# A helical minibinder against a Flavobacteriaceae redoxin

The binder covers a redoxin surface where tryptophan-bearing loops meet short helical stretches, with lysines and aspartates around them. It is a 91-residue minibinder that approaches mainly through its first two helices. All structures and binding outcomes described here are computed, and none has been measured.

Target sequence: MKQNLIIVFFLCLIFCCKSQEDPLQFSTEALEDVLIDKLNEKVTFQDILNKHKGKTIVIDVWASWCGDCLKSLPKVKALQAEHPNVEFVFLSLDKTTESWKKGIKKHNIKGQHYFLSSGWKGKLGSFLNLDWIPRYLVVDKNQRIKVFYSKNIQTPKIKNALL

Starting binder: MLEELDRLLARFADEMMNLTDEDFEDEEERDEISYAYQFLSRAVDGAASEDDIDDLGREELDALRDYLEGREGGNREDRRAFARKTRSLIQ

In silico complex, binder last:
Amino acid sequence: MKQNLIIVFFLCLIFCCKSQEDPLQFSTEALEDVLIDKLNEKVTFQDILNKHKGKTIVIDVWASWCGDCLKSLPKVKALQAEHPNVEFVFLSLDKTTESWKKGIKKHNIKGQHYFLSSGWKGKLGSFLNLDWIPRYLVVDKNQRIKVFYSKNIQTPKIKNALL
Amino acid sequence: MLEELDRLLARFADEMMNLTDEDFEDEEERDEISYAYQFLSRAVDGAASEDDIDDLGREELDALRDYLEGREGGNREDRRAFARKTRSLIQ
């Protein structure tokens, strides 16, 4: 009797963990989230996507304090060089815009840069289930999500999404 | 809002940008400190008070304050103490 209750409880936990599908589109709330550009101007995430309409976009969520993010930069830069028609959009979880801009300059990070001022648990961060960085997404030419989650920029999933 | 804690975390992040490999015993130590900060950054985000931060005990906050207030950069042992205390919370 106790063993049967434990098995049923364990199976319920497994089903709950497996029931979620990756989204194919950004929610309205995620698109309305406000970021800061390098000129300190406010832009929505929708504005960022619209700026690169017709291009595949790699989104890289990072911060200057993130050791794993910095170790991955050579691989990110190699992928940038390999795919000149893909737009690389970097969203920063730095605490200040000063640290963010210092990090861009120090590491010579080319691409489109925005400060994720709403943080981990804002509209976009909540939509992404943002729990760790580096975090990568791939968005296709029609603003549909091709890769929702990766911690590694050099996976077959990401490579195939850029073809 | 935890304005003091946010400022302490911002100071720590800025100091980490100025550290070099010589400030750590090895890459694993640097990674552990970075992971501790990532945990705290996420845990503090959106909290209304220090009492709302269930995953961060008073000792860990005191260790971070001790590192930042009693030191002018480069204090390796206090960084290790901070990382160890924070790591025990995320296990």
């Amino acid at each position: 009797m106790k063993q049967n209750l434990i098995i049923v409880f364990f199976l319920c936990l497994i089903f709950c963990c497996k029931s979620q599908e990756d989204p194919l589109q950004f929610s309205t709330e995620a698109l309305e989230d406000v970021l800061i550009d390098k000129l300190n101007e406010k832009v929505t995430f929708q504005d960022i996507l619209n700026k690169h309409k017709g291009k595949t976009i790699v989104i890289d969520v990072w911060a200057s304090w993130c050791g794993d993010c910095l170790k991955s930069l050579p691989k990110v830069k190699a992928l940038q060089a390999e795919h000149p028609n893909v737009e690389f959009v970097f969203l920063s979880l730095d605490k200040t815009t000063e640290s963010w801009k210092k990090g861009i300059k120090k590491h010579n990070i080319k691409g489109q840069h925005y400060f994720l001022s709403s943080g981990w648990k804002g509209k976009l961060g909540s939509f992404l289930n943002l729990d760790w960085i580096p975090r990568y997404l791939v968005v296709d030419k029609n603003q549909r999500i091709k890769v929702f989650y990766s911690k590694n920029i050099q996976t077959p999933k990401i490579k195939n999404a850029l073809l | 809002m935890l304005e003091e804690l946010d400022r302490l975390l911002a100071r720590f992040a800025d100091e980490m940008m100025n550290l070099t490999d010589e400030d750590f015993e090895d890459e694993e130590e640097r990674d552990e400190i970075s992971y501790a900060y990532q945990f705290l950054s996420r845990a503090v985000d959106g909290a209304a008070s220090e009492d709302d931060i269930d995953d961060l005990g008073r000792e860990e906050l005191d260790a971070l304050r001790d590192y930042l207030e009693g030191r002018e950069g480069g204090n390796r042992e206090d960084r290790r103490a901070f990382a160890r205390k924070t790591r025990s919370l995320i296990q």

Every mutation is in the binder, and each design is built from and compared with the best design so far.

## Helix 1 and the Trp65 loop

Ala13Glu/Thr20Tyr/Glu32Arg is favored by the calculation and becomes the best design so far. Ala13 only rests against the target's Trp65, whereas Glu13 hydrogen-bonds to Trp65, Thr96, Ser99 and nearby backbone. These bonds may offset the like charge of the target's Asp94. Tyr20 newly reaches Trp65, Gly67 and Leu70, while position 32 stays off the interface. No single mutation can be credited.

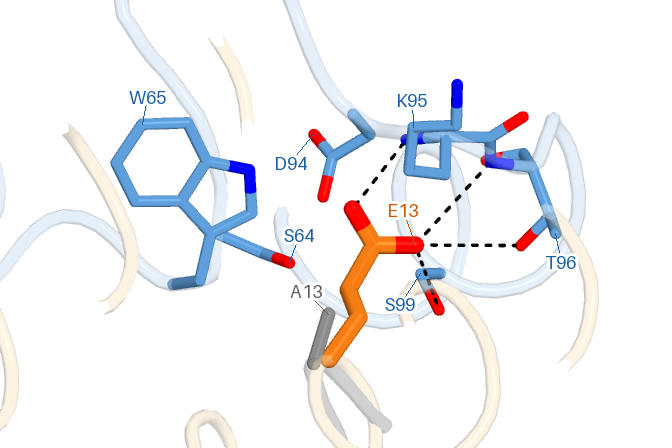
Ala13Glu near Trp65, Thr96 and Ser99, with the old side chain gray, the new one orange and target residues blue. Each close-up shows one of several predicted models, with close polar atoms joined by dashes; the text follows the consensus of the predictions, so the two can differ.

## Helix 2 and the Trp120 region

The calculation strongly disfavors Asp6Leu/Ser34Phe/Arg42Lys. Leu6 gives up a salt bridge to the target's Lys95, and Phe34 loses serine's hydrogen bonds to the backbone of Trp65 and Gly67. Lys42 preserves arginine's contacts with Trp120 and Asp131, making the other two mutations likelier causes.

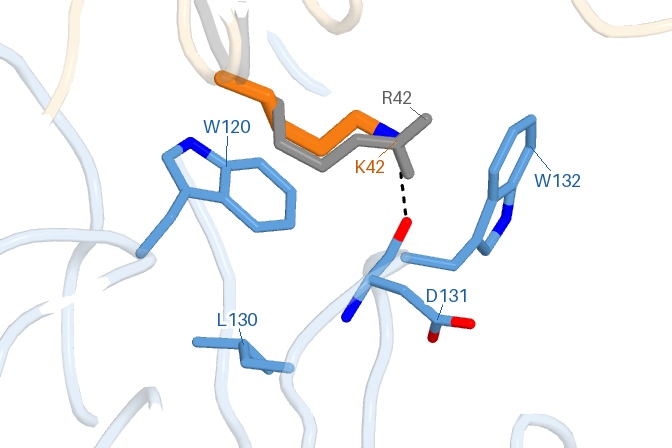
Arg42Lys beside the target's Trp120, Asp131 and Trp132.

Asn18Val/Asp31Ala/Phe39Pro/Ser41Gly is also heavily disfavored. Ala31 drops a salt bridge to the target's Lys71, and Gly41 cannot make serine's hydrogen bond to Trp120. Positions 18 and 39 have little or no target contact, but proline and glycine could together destabilize helix 2.

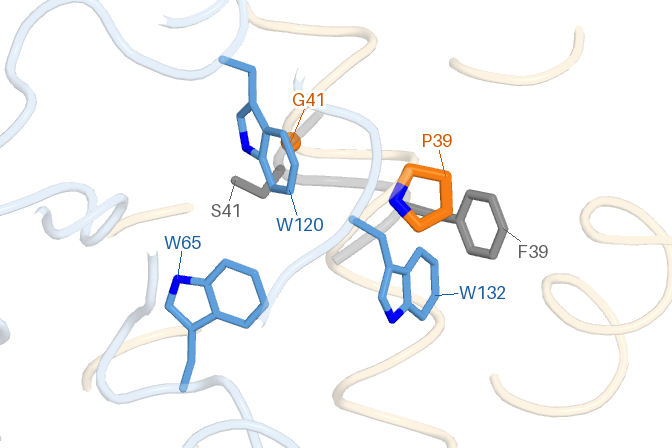
Ser41Gly and Phe39Pro with the target's Trp65, Trp120 and Trp132.

Ser34Val/Ser41Gln is disfavored, though less severely. Gln41 still bonds to the target's Trp120 and also reaches Trp65 and the Leu93 backbone. Val34 trades backbone hydrogen bonds for nonpolar contact, and the binder's Gln38 loses its bond to Ile133. As with Phe34, packing seems a poor substitute for the serine hydroxyl.

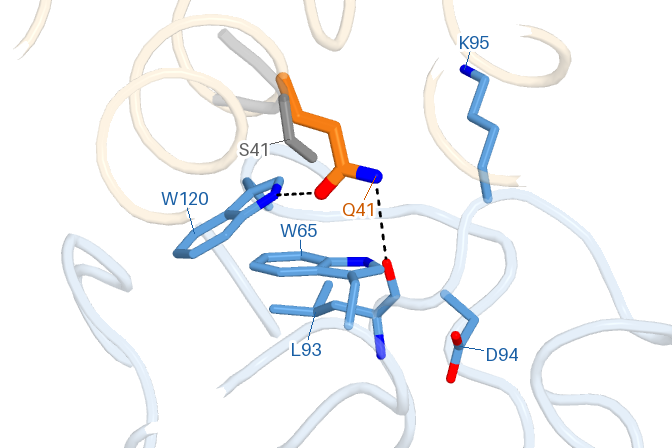
Ser41Gln among the target's Trp65, Leu93 and Trp120.

Asp21Gln/Ser41Leu/Arg42Tyr/Asp45Pro is disfavored by a wide margin, and no reliable complex is predicted. The replaced residues supplied a salt bridge to the target's Lys106 and much of the hydrogen bonding around Trp120. Any of these losses could matter.

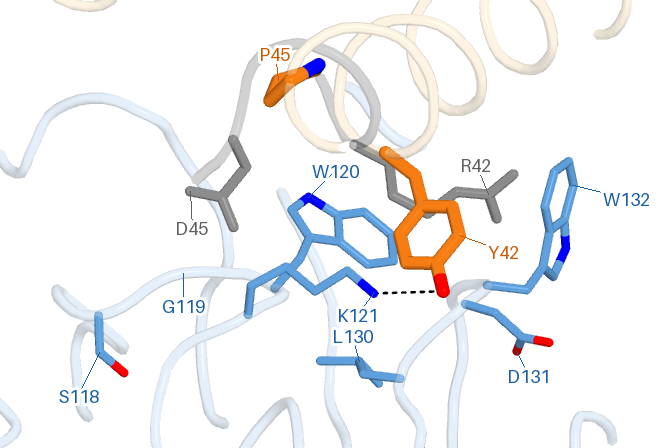
Arg42Tyr and Asp45Pro near the target's Trp120, Lys121 and Asp131.

## Both helices around Trp65

Glu13Arg/Met17His/Phe39Tyr/Arg42Tyr is strongly disfavored, and the binder shifts on the target. Arg13 retains contact with Trp65 but none of glutamate's hydrogen bonds. His17 loses methionine's contacts with Ser64, Ser99 and Lys102, and Tyr42 no longer bonds to the Asp131 backbone. Position 39 remains peripheral.

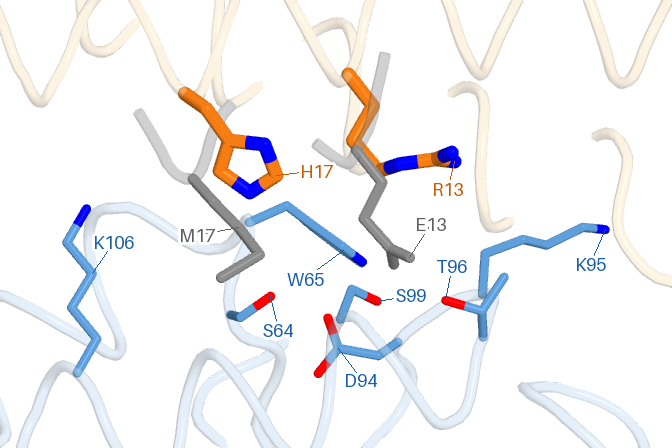
Glu13Arg and Met17His near the target's Ser64, Trp65 and Ser99.

The calculation has no clear preference for or against Leu9Glu/Tyr20His, so the best design so far stands. Glu9 adds a salt bridge to the target's Lys95, while His20 keeps only the Gly67 contact of the larger tyrosine. The effects may cancel, or both may be small.

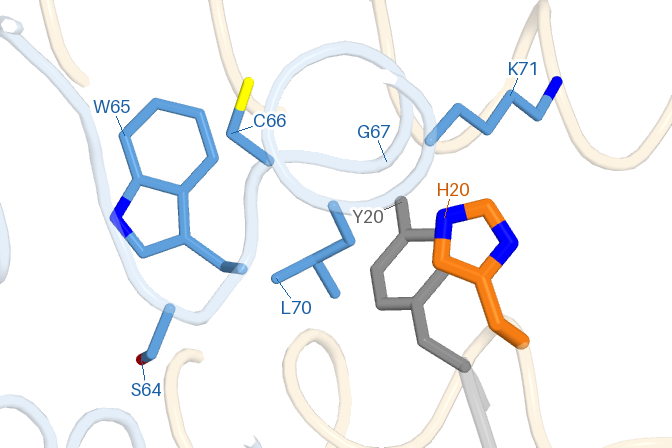
Tyr20His beside the target's Trp65, Gly67 and Leu70.

Glu13Gln/Ser41Phe/Arg42Phe/Asp45Gln is sharply disfavored and yields no dependable binding arrangement. Glutamine keeps glutamate's shape but turns an accepting oxygen into a donor group, which may suit the target's Thr96 region poorly. The phenylalanines also remove hydrogen-bonding side chains near Trp120, so the causes cannot be separated.

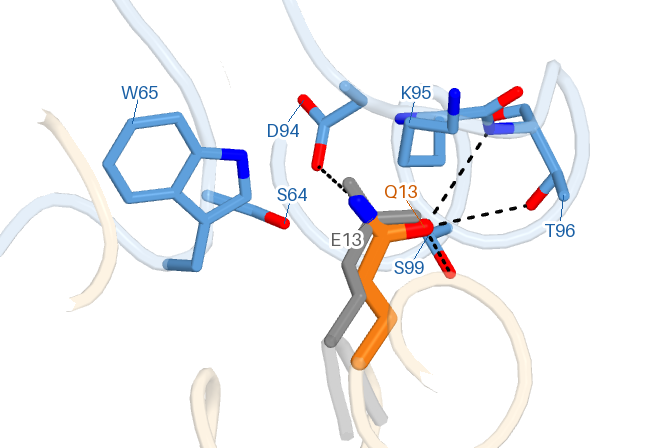
Glu13Gln near the target's Trp65, Lys95, Thr96 and Ser99.

With Met16Leu/Arg30Lys/Tyr37Pro, the design is strongly disfavored and the binder is repositioned. Leu16 loses contact with the target's Trp65, as does the hydrogen bond from Glu13, and Lys30 gives up a marginal approach to Lys71. Pro37 still meets Trp65 but plausibly distorts helix 2.

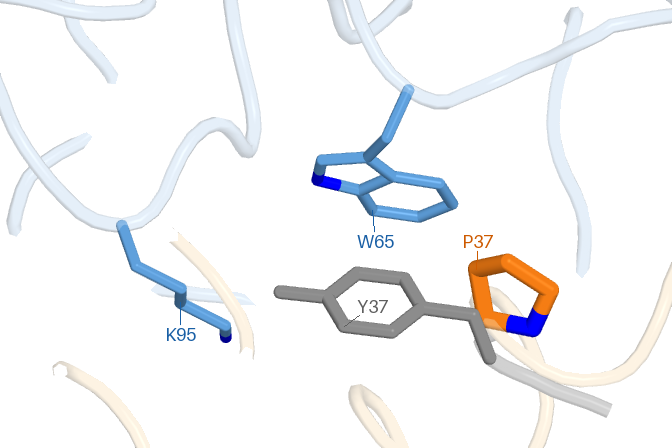
Tyr37Pro with the target's Trp65 and Lys95.

The calculation heavily disfavors Asp21Gly/Gln38Tyr. Gly21 forfeits the salt bridge to the target's Lys106. Tyr38 contacts Trp65, Trp120 and Trp132 as glutamine does, but bonds to the backbone of Asp131 instead of Ile133. Aromatic bulk among these rings evidently does not make up for what is lost.

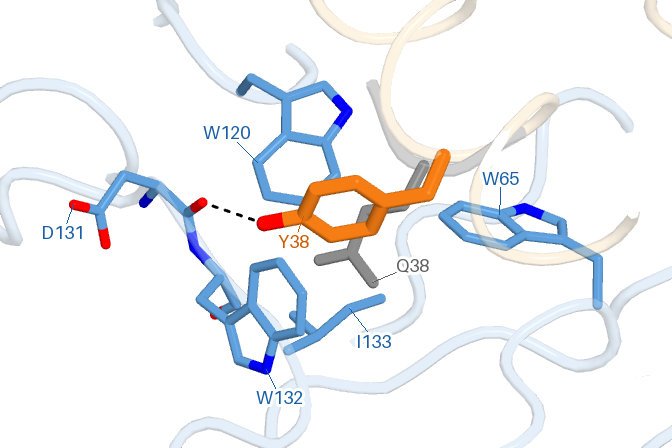
Gln38Tyr among the target's Trp65, Trp120, Trp132 and Ile133.

Gln38Ile/Ser41Trp is likewise strongly disfavored, with the binder's placement left uncertain. Isoleucine cannot reproduce glutamine's hydrogen bond to the target's Ile133, and tryptophan may crowd the space where serine bonds to Trp120.

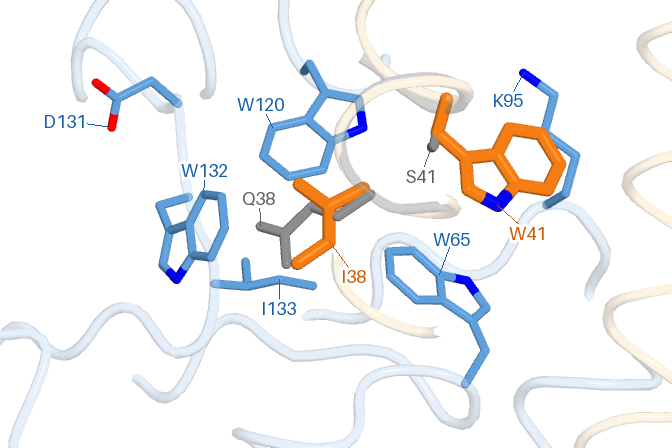
Gln38Ile and Ser41Trp near the target's Trp65, Trp120 and Ile133.

## Helix 3 and the interface rim

Leu56Asp/Asp62Glu is strongly favored by the calculation and becomes the best design so far. Both positions lie in helix 3, and neither holds a target contact before or after mutation. Elsewhere, the binder's Leu9 and Ala10 settle against Lys95, and Asn18 bonds to Lys106. An indirect effect on the fold is possible, but the contacts do not explain so large a gain.

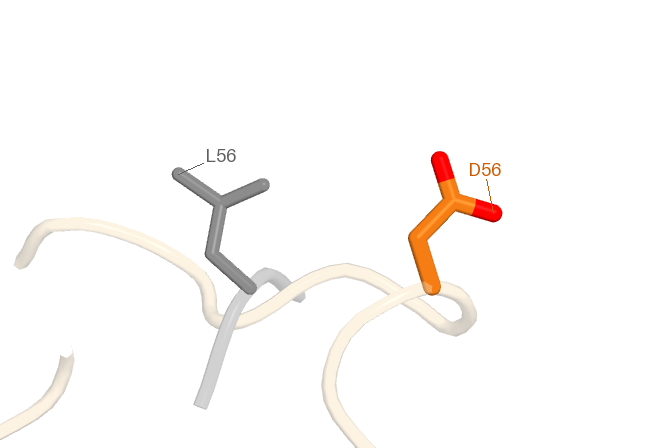
Leu56Asp, with the old binder laid onto the new pose and no target residue close enough to draw.

Glu13Tyr/Asp14Thr/Phe39Ile/Arg42Asp is heavily disfavored and produces no trustworthy complex. It replaces the Glu13 bonding network and removes Asp14's salt bridge to the target's Lys102. Position 39 contributes little contact, but Asp42 would put a negative charge where arginine meets Asp131.

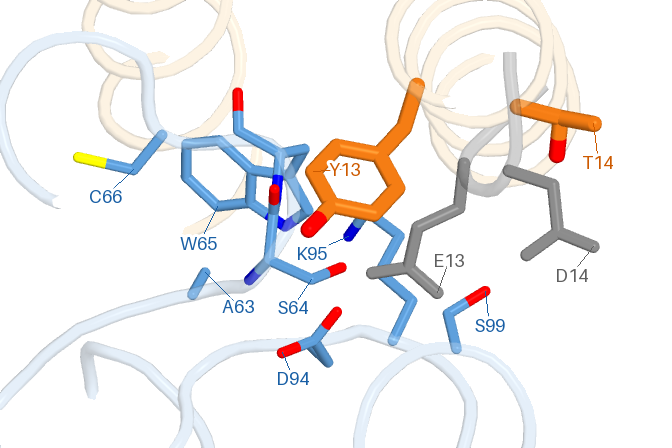
Glu13Tyr and Asp14Thr laid onto the earlier design's pose, near the target's Trp65, Lys95 and Ser99.

The calculation favors Asp6Glu/Leu9Met/Asp31Pro/Tyr35Trp, making it the best design so far. Glu6 keeps the salt bridge to the target's Lys95 and adds side-chain contact, while Met9 moves away. Trp35 preserves tyrosine's hydrogen bond to Asp68 and contact with Trp132. Pro31 loses the Lys71 salt bridge, which therefore appears dispensable, and its place near the start of helix 2 may accommodate proline. The binder's Asp45 also gains a salt bridge to Lys95.

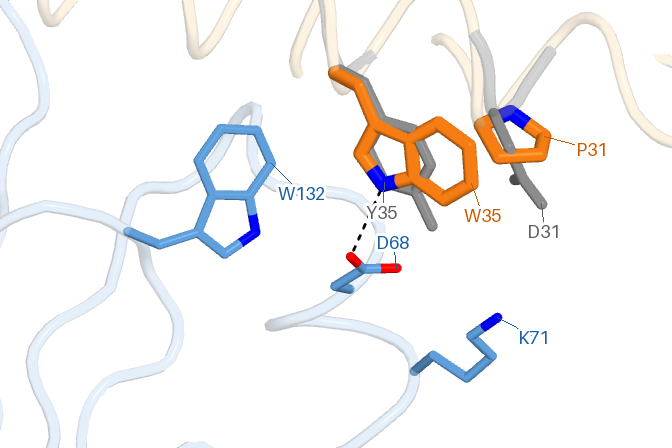
Tyr35Trp and Asp31Pro near the target's Asp68, Lys71 and Trp132.

Trp35Arg/Glu50Arg is strongly disfavored, and no convincing complex emerges. Although arginine could in principle pair with the target's Asp68, it removes the ring that lies against Trp132. Loop position 50 had no target contact, but its charge reversal may contribute.

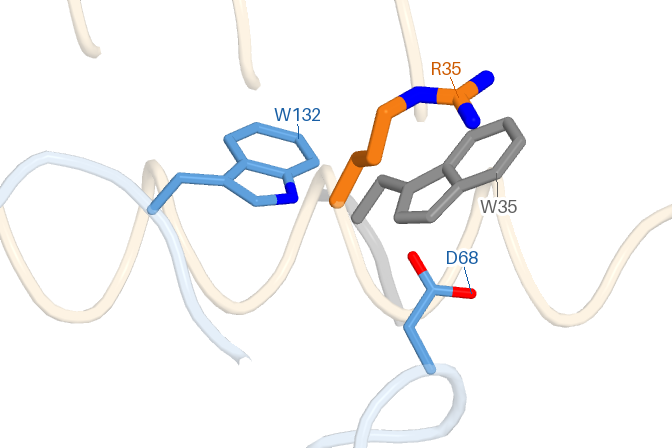
Trp35Arg beside the target's Asp68 and Trp132.

## What this surface wants from a binder

The best design overall carries Asp6Glu/Leu9Met/Ala13Glu/Thr20Tyr/Asp31Pro/Glu32Arg/Tyr35Trp/Leu56Asp/Asp62Glu. It is strongly favored over the starting binder, and its interface is predicted with confidence.

Final binder: MLEELERLMARFEDEMMNLYDEDFEDEEERPRISWAYQFLSRAVDGAASEDDIDDDGREELEALRDYLEGREGGNREDRRAFARKTRSLIQ

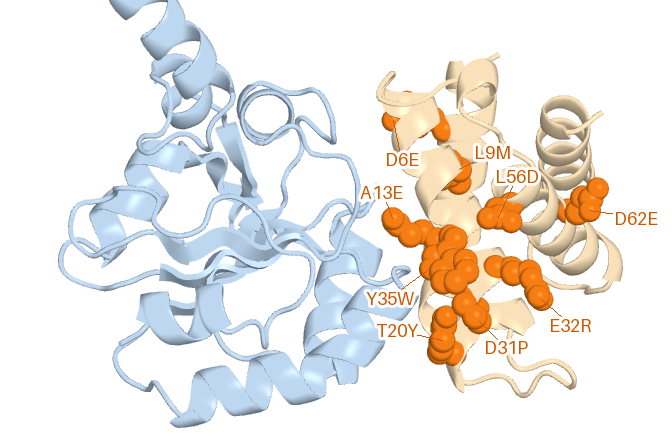
The final complex, with the target pale blue, the binder pale orange and side chains that differ from the start as orange spheres.

The predictions favor precise hydrogen bonding around the target's tryptophans, although grouped mutations make each positional preference an inference. On helix 1, they favor glutamate at 13 to link Trp65, Thr96 and Ser99, and methionine at 17 against Ser64 and Lys102. Acidic side chains at 6, 14 and 21 complement the target's Lys95, Lys102 and Lys106. Positions 9 and 20 appear more tolerant.

On helix 2, the predictions favor small hydroxyl side chains at 34 and 41, tyrosine at 37 against Trp65, and glutamine at 38 to reach the Ile133 backbone. Position 35 suits an aromatic ring that can also donate a hydrogen bond to Asp68. Arg42 and Asp45 complete the contact around Trp120. Away from the interface, the Asp56/Glu62 pair is worth keeping.

The predictions argue against replacing the central polar residues with bulky or nonpolar ones, removing the acids that face lysines on helix 1, and placing proline or glycine in the middle of helix 2.